Engineer: The target is ribosome-binding factor A from a Clostridia bacterium: MVNHRSFRMGEEIKRELSRLIHEEMKDPRLKGLISITHVDVTNDLGYARIYVSIMAEPADQSMTLQVLQKASGFLRSELAKTLATYQTPELIFKLDASIEYGARINRILEDINQQKGENK

The starting nanobody, numbered sequentially along its chain, is: EVQLVESGGGLVQAGGSLRLSCVASGIDFSLFLMAWYRQPPGNERDWVATIFGRRAQYADSVKGRFTVSRDNAKNTLYLQMNSLEPEDTATYYCWDILDDIWGQGTLVTVSS

In silico complex, binder last:
């Protein structure tokens, strides 16, 4: 069960990250439209899972997701400036698994991340 | 392969200004997520600034004095340094965060 505090923070993160991504990720090498569909914040406010929809070919989706993962520290610091709490969660970006196309990409990315023998 | 070359360092009197350049070469790369670091003599590398798109974050010690910008047409990241202090003396490095590539650095010396 999600408590009211983590749910409210998830909605704030969704709004603020959507604005940041829309405003700043305008590199012609990044193909496709990026939308945040859902944010799941842990009850201790330590982590936020950011589910994104990327309307692009699988290789471009993978590249865009990696860009978001590399930018997560910067984005976390930007969020800390606007969130109403003293604690800003660590950001984890994932493709939205409820979208058929995104579910295929999440499986491909998980396979790549398991090359060292680590499983999820 | 991406390569980064910093330039523009030198000797400057306190209160002066310098503009550092970081020219990137190689395949297409993302200048929208880049950073400047500096290493004072005998010390660890310290974060100076990060740029994401048109937004920048700065270390408290340089806020208001330093400005990061970029020119994507020239594949160049800039660090404009104003009101320089002797404590700004360091080798300055640019970092391509997405490709995890560092330049070789440019030395800035600020005399009092």
């Amino acid at each position: 069960m999600v408590n009211h505090r983590s749910f409210r923070m998830g909605e704030e993160i969704k709004r603020e990250l959507s604005r940041l991504i829309h405003e700043e990720m305008k590199d012609p090498r990044l193909k496709g439209l990026i939308s945040i569909t859902h944010v799941d914040v842990t009850n201790d406010l330590g982590y936020a899972r950011i589910y994104v929809s990327i309307m692009a070919e699988p290789a471009d989706q993978s590249m865009t997701l990696q860009v978001l993962q590399k930018a997560s520290g910067f984005l976390r610091s930007e969020l800390a400036k606007t969130l109403a709490t003293y604690q800003t969660p660590e950001l984890i970006f994932k493709l939205d698994a409820s979208i058929e196309y995104g579910a295929r990409i999440n499986r491909i990315l998980e396979d790549i991340n398991q090359q060292k023998g680590e499983n999820k | 392969e991406v390569q980064l070359v910093e330039s523009g360092g030198g000797l400057v009197q306190a209160g002066g200004s310098l503009r550092l350049s970081c020219v990137a070469s190689g395949i297409d790369f993302s200048l929208f997520l880049m950073a400047w670091y500096r290493q004072p003599p005998g010390n660890e590398r310290d974060w100076v600034a990060t740029i994401f798109g048109r937004r920048a974050q700065y270390a408290d010690s340089v806020k208001g004095r330093f400005t990061v910008s970029r020119d994507n047409a020239k594949n160049t990241l800039y660090l404009q340094m104003n009101s320089l202090e002797p404590e700004d003396t360091a080798t300055y490095y640019c970092w391509d965060i997405l490709d995890d590539i560092w330049g070789q650095g440019t030395l800035v010396t600020v005399s009092s």

Analyst: Every structure and effect here comes from comparing computed models of the complex, and none is measured.

Engineer: What happens with S to D at position 30 in CDR1 and R to Y at position 55 in CDR2?

Analyst: Predicted affinity falls sharply, and no reliable binding arrangement emerges. Binder R55 forms salt bridges with target E23, E24 and E78, which tyrosine cannot replace. Binder S30 grazes target D27, so aspartate there might add repulsion. Either mutation could be responsible, and the starting design remains the incumbent.

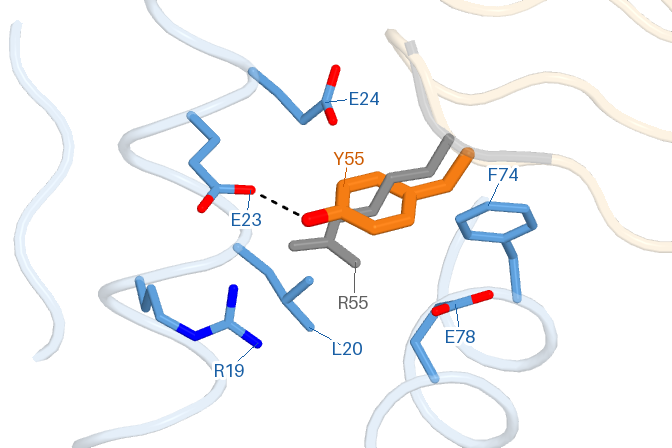
R to Y at position 55 near target E23, E24 and E78, with the old side chain gray, the new one orange and target residues blue. Each close-up shows one of several predicted models, with close polar atoms joined by dashes; only those that persist from model to model count as bonds in the text.

Engineer: How about F to Y at position 32 with R to S at position 54?

Analyst: The modelled interaction gets weaker. Binder F32 rests against target M25, D27, L30 and V67. Tyrosine hydrogen-bonds to the target backbone at E24 and M25 but leaves L30 and V67, perhaps a poor exchange for nonpolar contact. Binder S54 replaces a salt bridge to target E24 with a hydrogen bond. Neither mutation is kept.

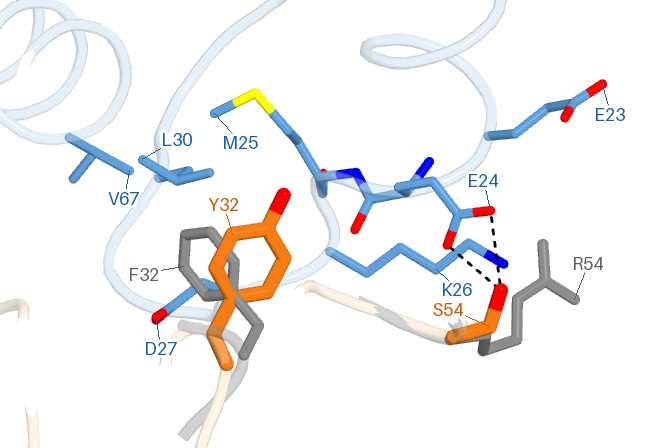
F to Y at position 32 and R to S at position 54, with target E24, M25, L30 and V67.

Engineer: And G to Y at position 53, plus L to G at position 98 in CDR3?

Analyst: That pair is predicted to be strongly deleterious, leaving the nanobody without a convincing placement. Glycine removes the side chain that lies against target V67 and K70, while tyrosine may crowd the CDR2 turn beside target E24.

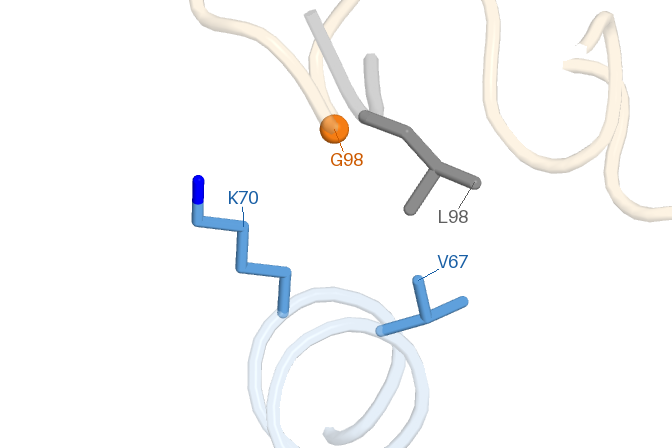
L to G at position 98, beside target V67 and K70.

Engineer: What does F to Y at position 29 do alongside R to N at position 54?

Analyst: It is predicted to be neutral, so the incumbent stays. Binder Y29 leans more fully on target R29. Binder N54 gives up the salt bridge to target E24 but keeps the hydrogen bond from its own backbone. Arginine seems dispensable here, possibly because its charge also sits close to target K26.

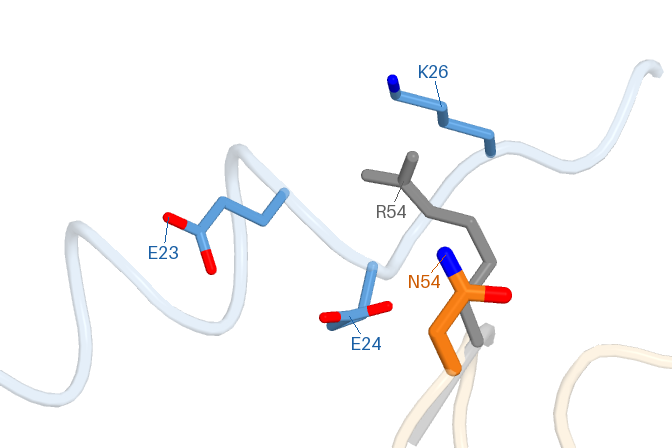
R to N at position 54, near target E23, E24 and K26.

Engineer: Suppose we take F to L at position 52 and L to P at position 98.

Analyst: Predicted affinity rises, and this variant becomes the incumbent. Binder L52 keeps hydrophobic contact with target M25, F74 and L75, though it no longer reaches E24 or A71. Binder P98 stays against target V67 and gains a backbone hydrogen bond to K70, while binder R55 settles against target E78. Leucine may fit better, or proline may steady CDR3, but their contributions cannot be separated.

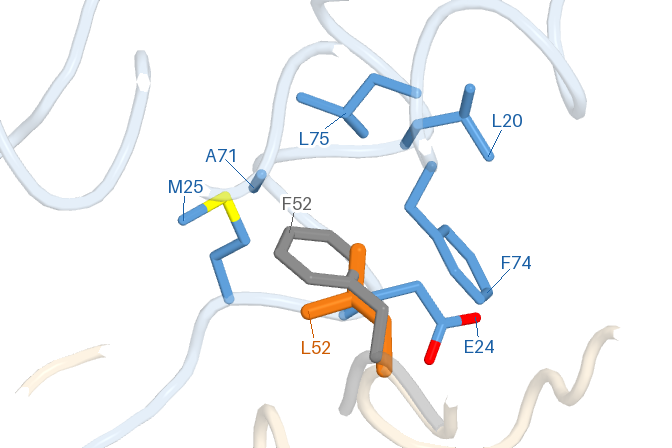
F to L at position 52, among target M25, A71, F74 and L75.

Engineer: From there, what about F to Y at position 32, L to F at position 33 and P to L at position 98?

Analyst: The modelled interaction gets much weaker, with no dependable structure for the complex. Binder L33 meets target A71, where a ring may be too bulky. The variant also adds a hydroxyl near target L30 and undoes the newly adopted proline, so there are several possible causes.

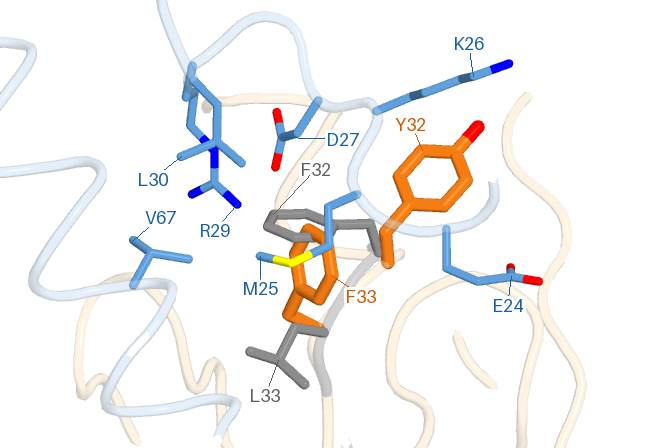
F to Y at position 32 and L to F at position 33, overlaid on the incumbent's arrangement near target M25, L30 and V67.

Engineer: How does F to Y at position 29 fare with R to K at position 55?

Analyst: Predicted affinity is far lower. Binder K55 keeps the salt bridge to target E78 but loses those to E23 and E24. Binder Y29 makes a backbone hydrogen bond to target R29, and binder P98 loses its bond to target K70. Since Y29 appeared in a neutral variant, lysine is the likelier culprit: its amine probably cannot span the glutamates as arginine's broad guanidinium group does.

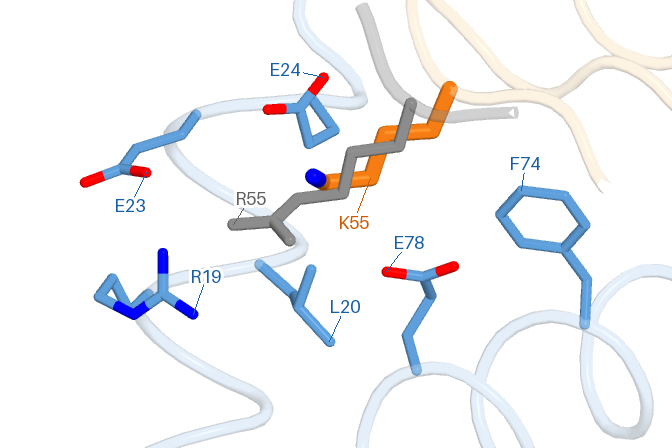
R to K at position 55, with target E23, E24 and E78.

Engineer: What comes of F to E at position 29 and G to E at position 53?

Analyst: Predicted affinity drops steeply, and the docking becomes uncertain. Binder F29 had been lying against target R29. Glutamate could pair with that arginine, but target D27 is nearby, and the glutamate at binder position 53 would approach target E24. Repulsion is plausible, though unconfirmed.

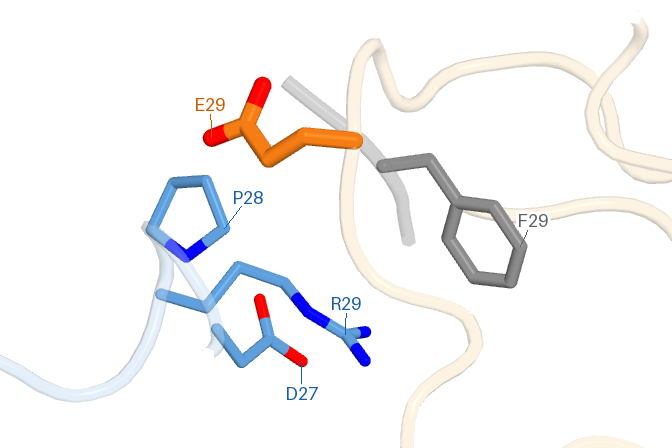
F to E at position 29, superimposed on the incumbent's arrangement beside target D27, P28 and R29.

Engineer: Consider F to Y at position 32, A to T at position 56 and Q to K at position 57.

Analyst: Together they are predicted to be highly deleterious, and no trustworthy complex forms. Binder Q57 lies on target F74 and hydrogen-bonds to its backbone and to E78, a geometry lysine may not reproduce. Binder A56 only brushes target F74, and Y32 again alters a largely nonpolar contact.

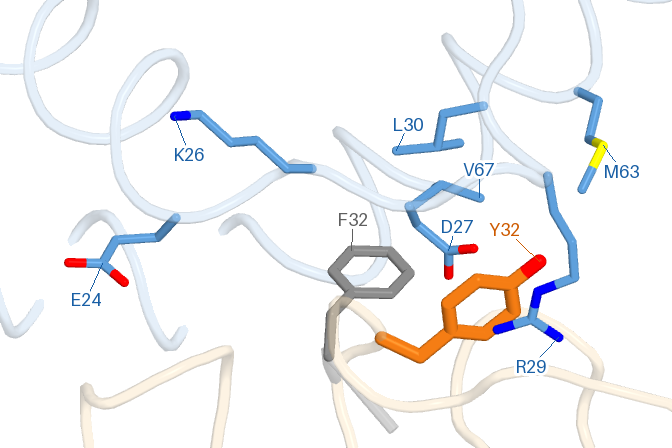
F to Y at position 32, laid over the incumbent's arrangement near target D27, L30 and V67.

Engineer: What about L to F at position 52 with Q to H at position 57?

Analyst: The modelled interaction weakens greatly, and the nanobody's position is unresolved. The starting design accommodates F52, so suspicion falls more on histidine, whose shorter, rigid side chain may miss glutamine's hydrogen bonds to target F74 and E78.

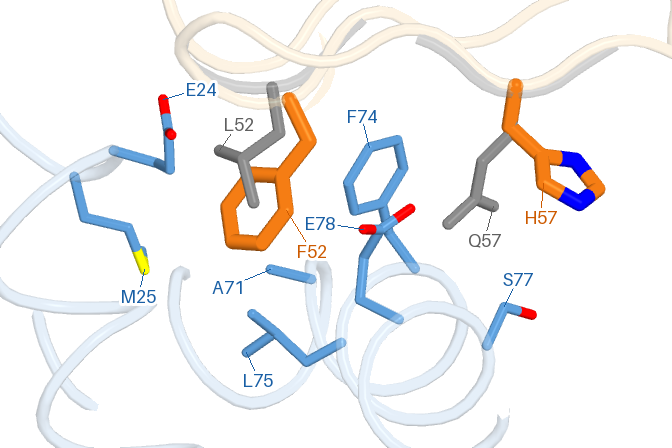
L to F at position 52 and Q to H at position 57, overlaid on the incumbent's arrangement around target F74, L75 and E78.

Engineer: And F to Y at position 32, Q to K at position 57 and D to S at position 99?

Analyst: Predicted affinity is much lower, again without a credible complex. Serine removes binder D99's salt bridge to target R29. The other mutations have already appeared together in a very poor variant, so this says little about D99 itself.

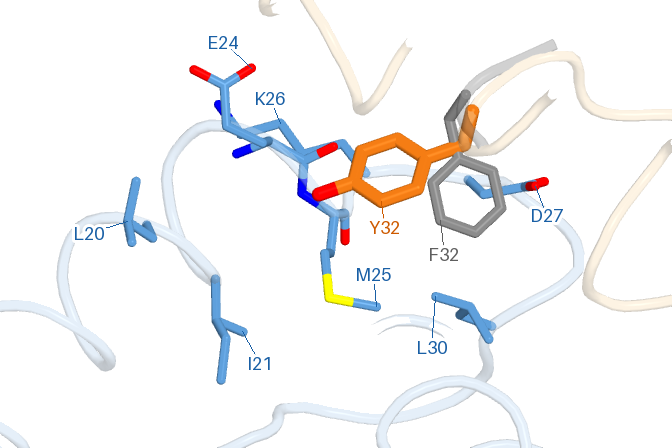
F to Y at position 32, superimposed on the incumbent's arrangement by target M25, D27 and L30.

Engineer: What follows from D to E at position 28 and F to G at position 29?

Analyst: The modelled interaction gets stronger, making this the incumbent. Both new residues touch the target only lightly, but their neighbours shift. Binder S30 gains a backbone hydrogen bond to target D27, and binder F32 trades target V67 for R29. Binder L33 leaves target A71, and the backbone bond to target K70 passes from binder P98 to I97. Removing the ring may let CDR1 settle against the target loop.

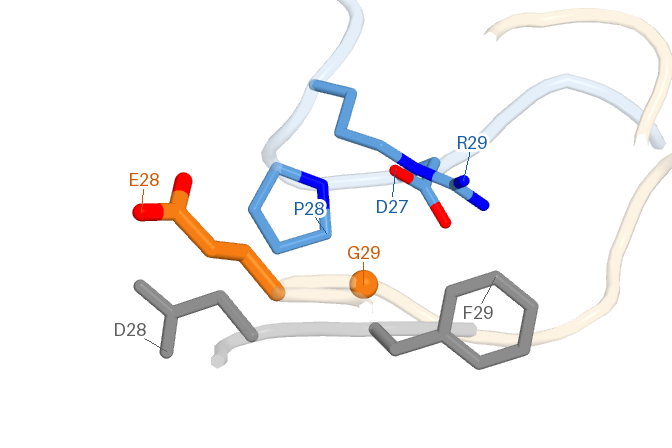
F to G at position 29 and D to E at position 28, beside target D27, P28 and R29.

Engineer: On that background, how do G to S at position 29, T to M at position 50 and R to S at position 54 perform?

Analyst: They are predicted to be beneficial, and all carry into a new incumbent. Binder S29 hydrogen-bonds to target R29, while binder M50 offers target F74 a longer, less polar partner than threonine. Binder S54 swaps the salt bridge to target E24 for a hydrogen bond. Binder L33 regains target A71, although some contacts with target R29 and M25 disappear. Serine at 54 is evidently tolerated here, which points toward Y32 as the problem in their earlier pairing.

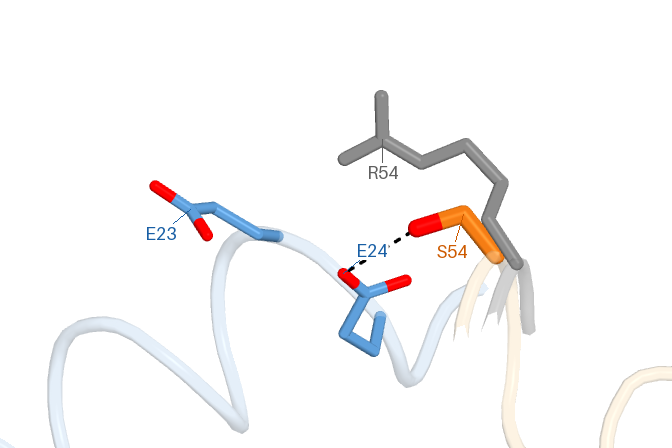
R to S at position 54, next to target E23 and E24.

Engineer: What if we make S to F at position 29 and M to T at position 50?

Analyst: Predicted affinity falls, so both are dropped. Binder F29 finds no stable contact in place of serine's hydrogen bond, while T50 still touches target F74. In the binder's CDR3, D96 loses its salt bridge to target R29, and P98 leaves R29 and V67. This supports keeping S29 and M50, without showing which matters more.

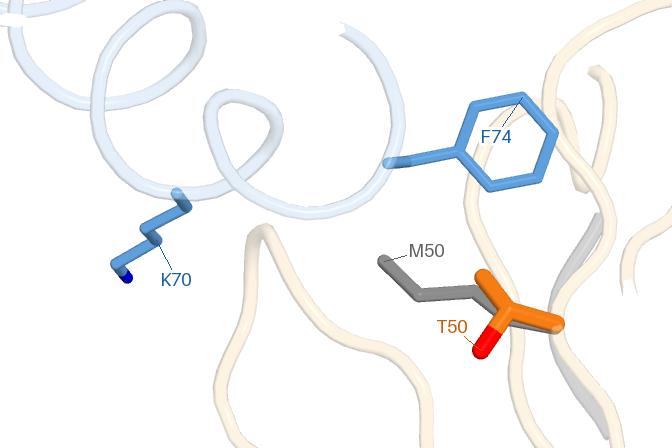
M to T at position 50, near target K70 and F74.

Engineer: How about S to R at position 29 and S to L at position 54?

Analyst: The modelled interaction is far weaker, with no clear binding mode. The binder's new arginine would face the like charge of target R29, and leucine cannot make serine's side-chain hydrogen bond to target E24.

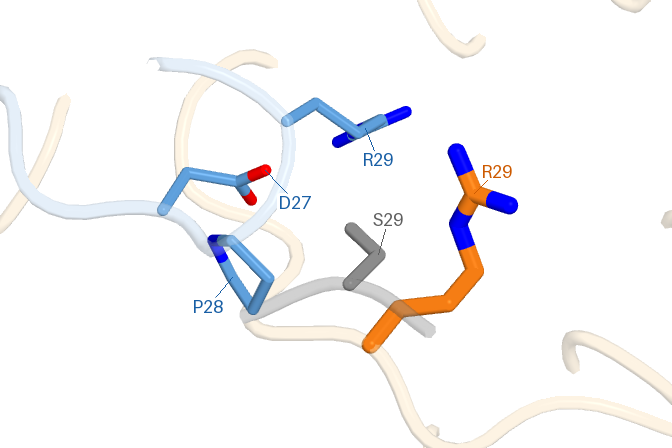
S to R at position 29, laid over the incumbent's arrangement at target D27, P28 and R29.

Engineer: And I to T at position 51 with L to E at position 52?

Analyst: Predicted affinity plunges, and the complex cannot be placed reliably. Glutamate would put a charge against hydrophobic target F74 and L75, probably at a high cost. Binder I51 hardly reaches the target, though threonine might disturb the nanobody's own packing.

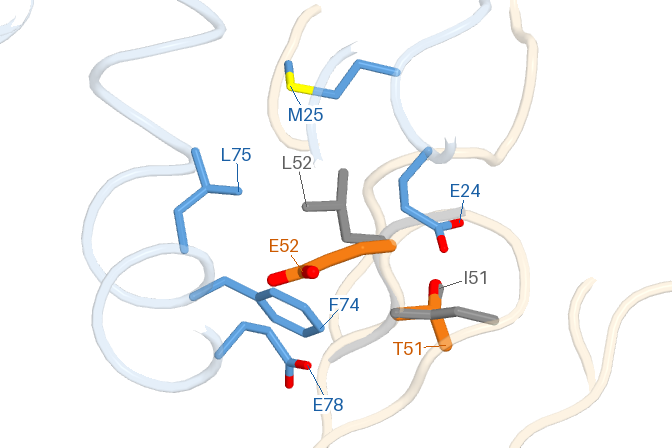
L to E at position 52 and I to T at position 51, overlaid on the incumbent's arrangement near target F74 and L75.

Engineer: What about G to N at position 53 and Q to E at position 57?

Analyst: These are predicted to be severely deleterious, giving no well-defined complex. Glutamate loses the amide that can donate hydrogen bonds to target E78 and the F74 backbone, and brings negative charge beside E78. Asparagine may also strain the CDR2 turn.

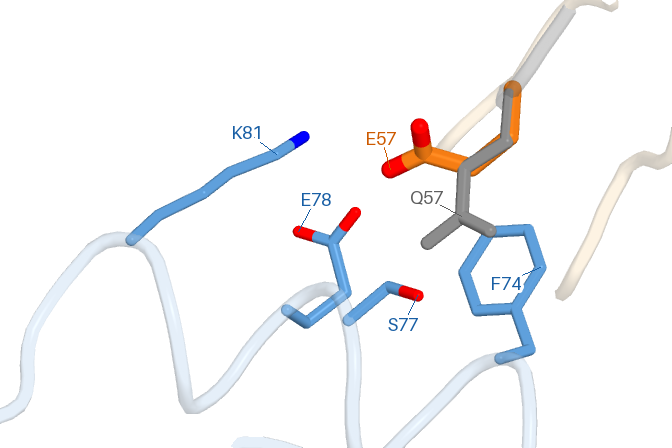
Q to E at position 57, superimposed on the incumbent's arrangement beside target F74 and E78.

Engineer: Which design comes out best overall?

Analyst: The one carrying E28, S29, M50, L52, S54 and P98. Its predicted affinity is far higher than the starting design's, and its interface is modelled with confidence: EVQLVESGGGLVQAGGSLRLSCVASGIESSLFLMAWYRQPPGNERDWVAMILGSRAQYADSVKGRFTVSRDNAKNTLYLQMNSLEPEDTATYYCWDIPDDIWGQGTLVTVSS

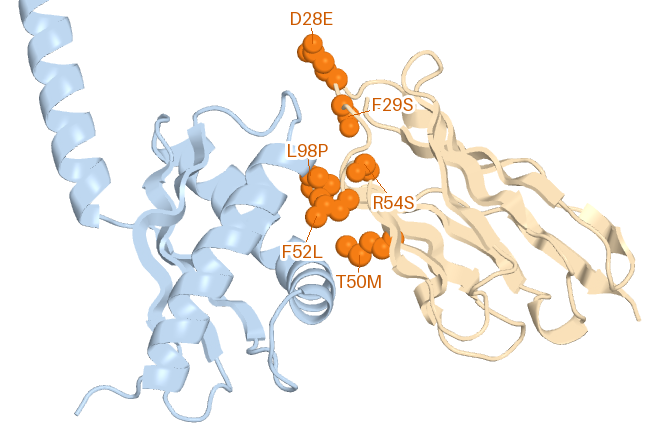
The whole final complex, with the target pale blue, the binder pale orange and side chains that differ from the start as orange spheres.

Engineer: So what does this target want from a binder?

Analyst: The predictions favor nonpolar contacts bordered by well-placed polar groups. In the binder's CDR2, M50 and L52 cover target F74, with L52 also reaching L75. Binder R55 bridges target E23, E24 and E78, Q57 bonds to F74 and E78, and small, polar S54 meets E24. The target's loop from M25 to L30 suits binder F32 and serines at 29 and 30. In CDR3, acidic D96 and D99 pair with target R29, while P98 rests on V67.

The predictions disfavor replacing binder R55, even with lysine, or altering Q57 or G53. They also argue against tyrosine at 32 and charge at 29 or 52. Because every variant combines mutations, these preferences for individual positions remain inferences.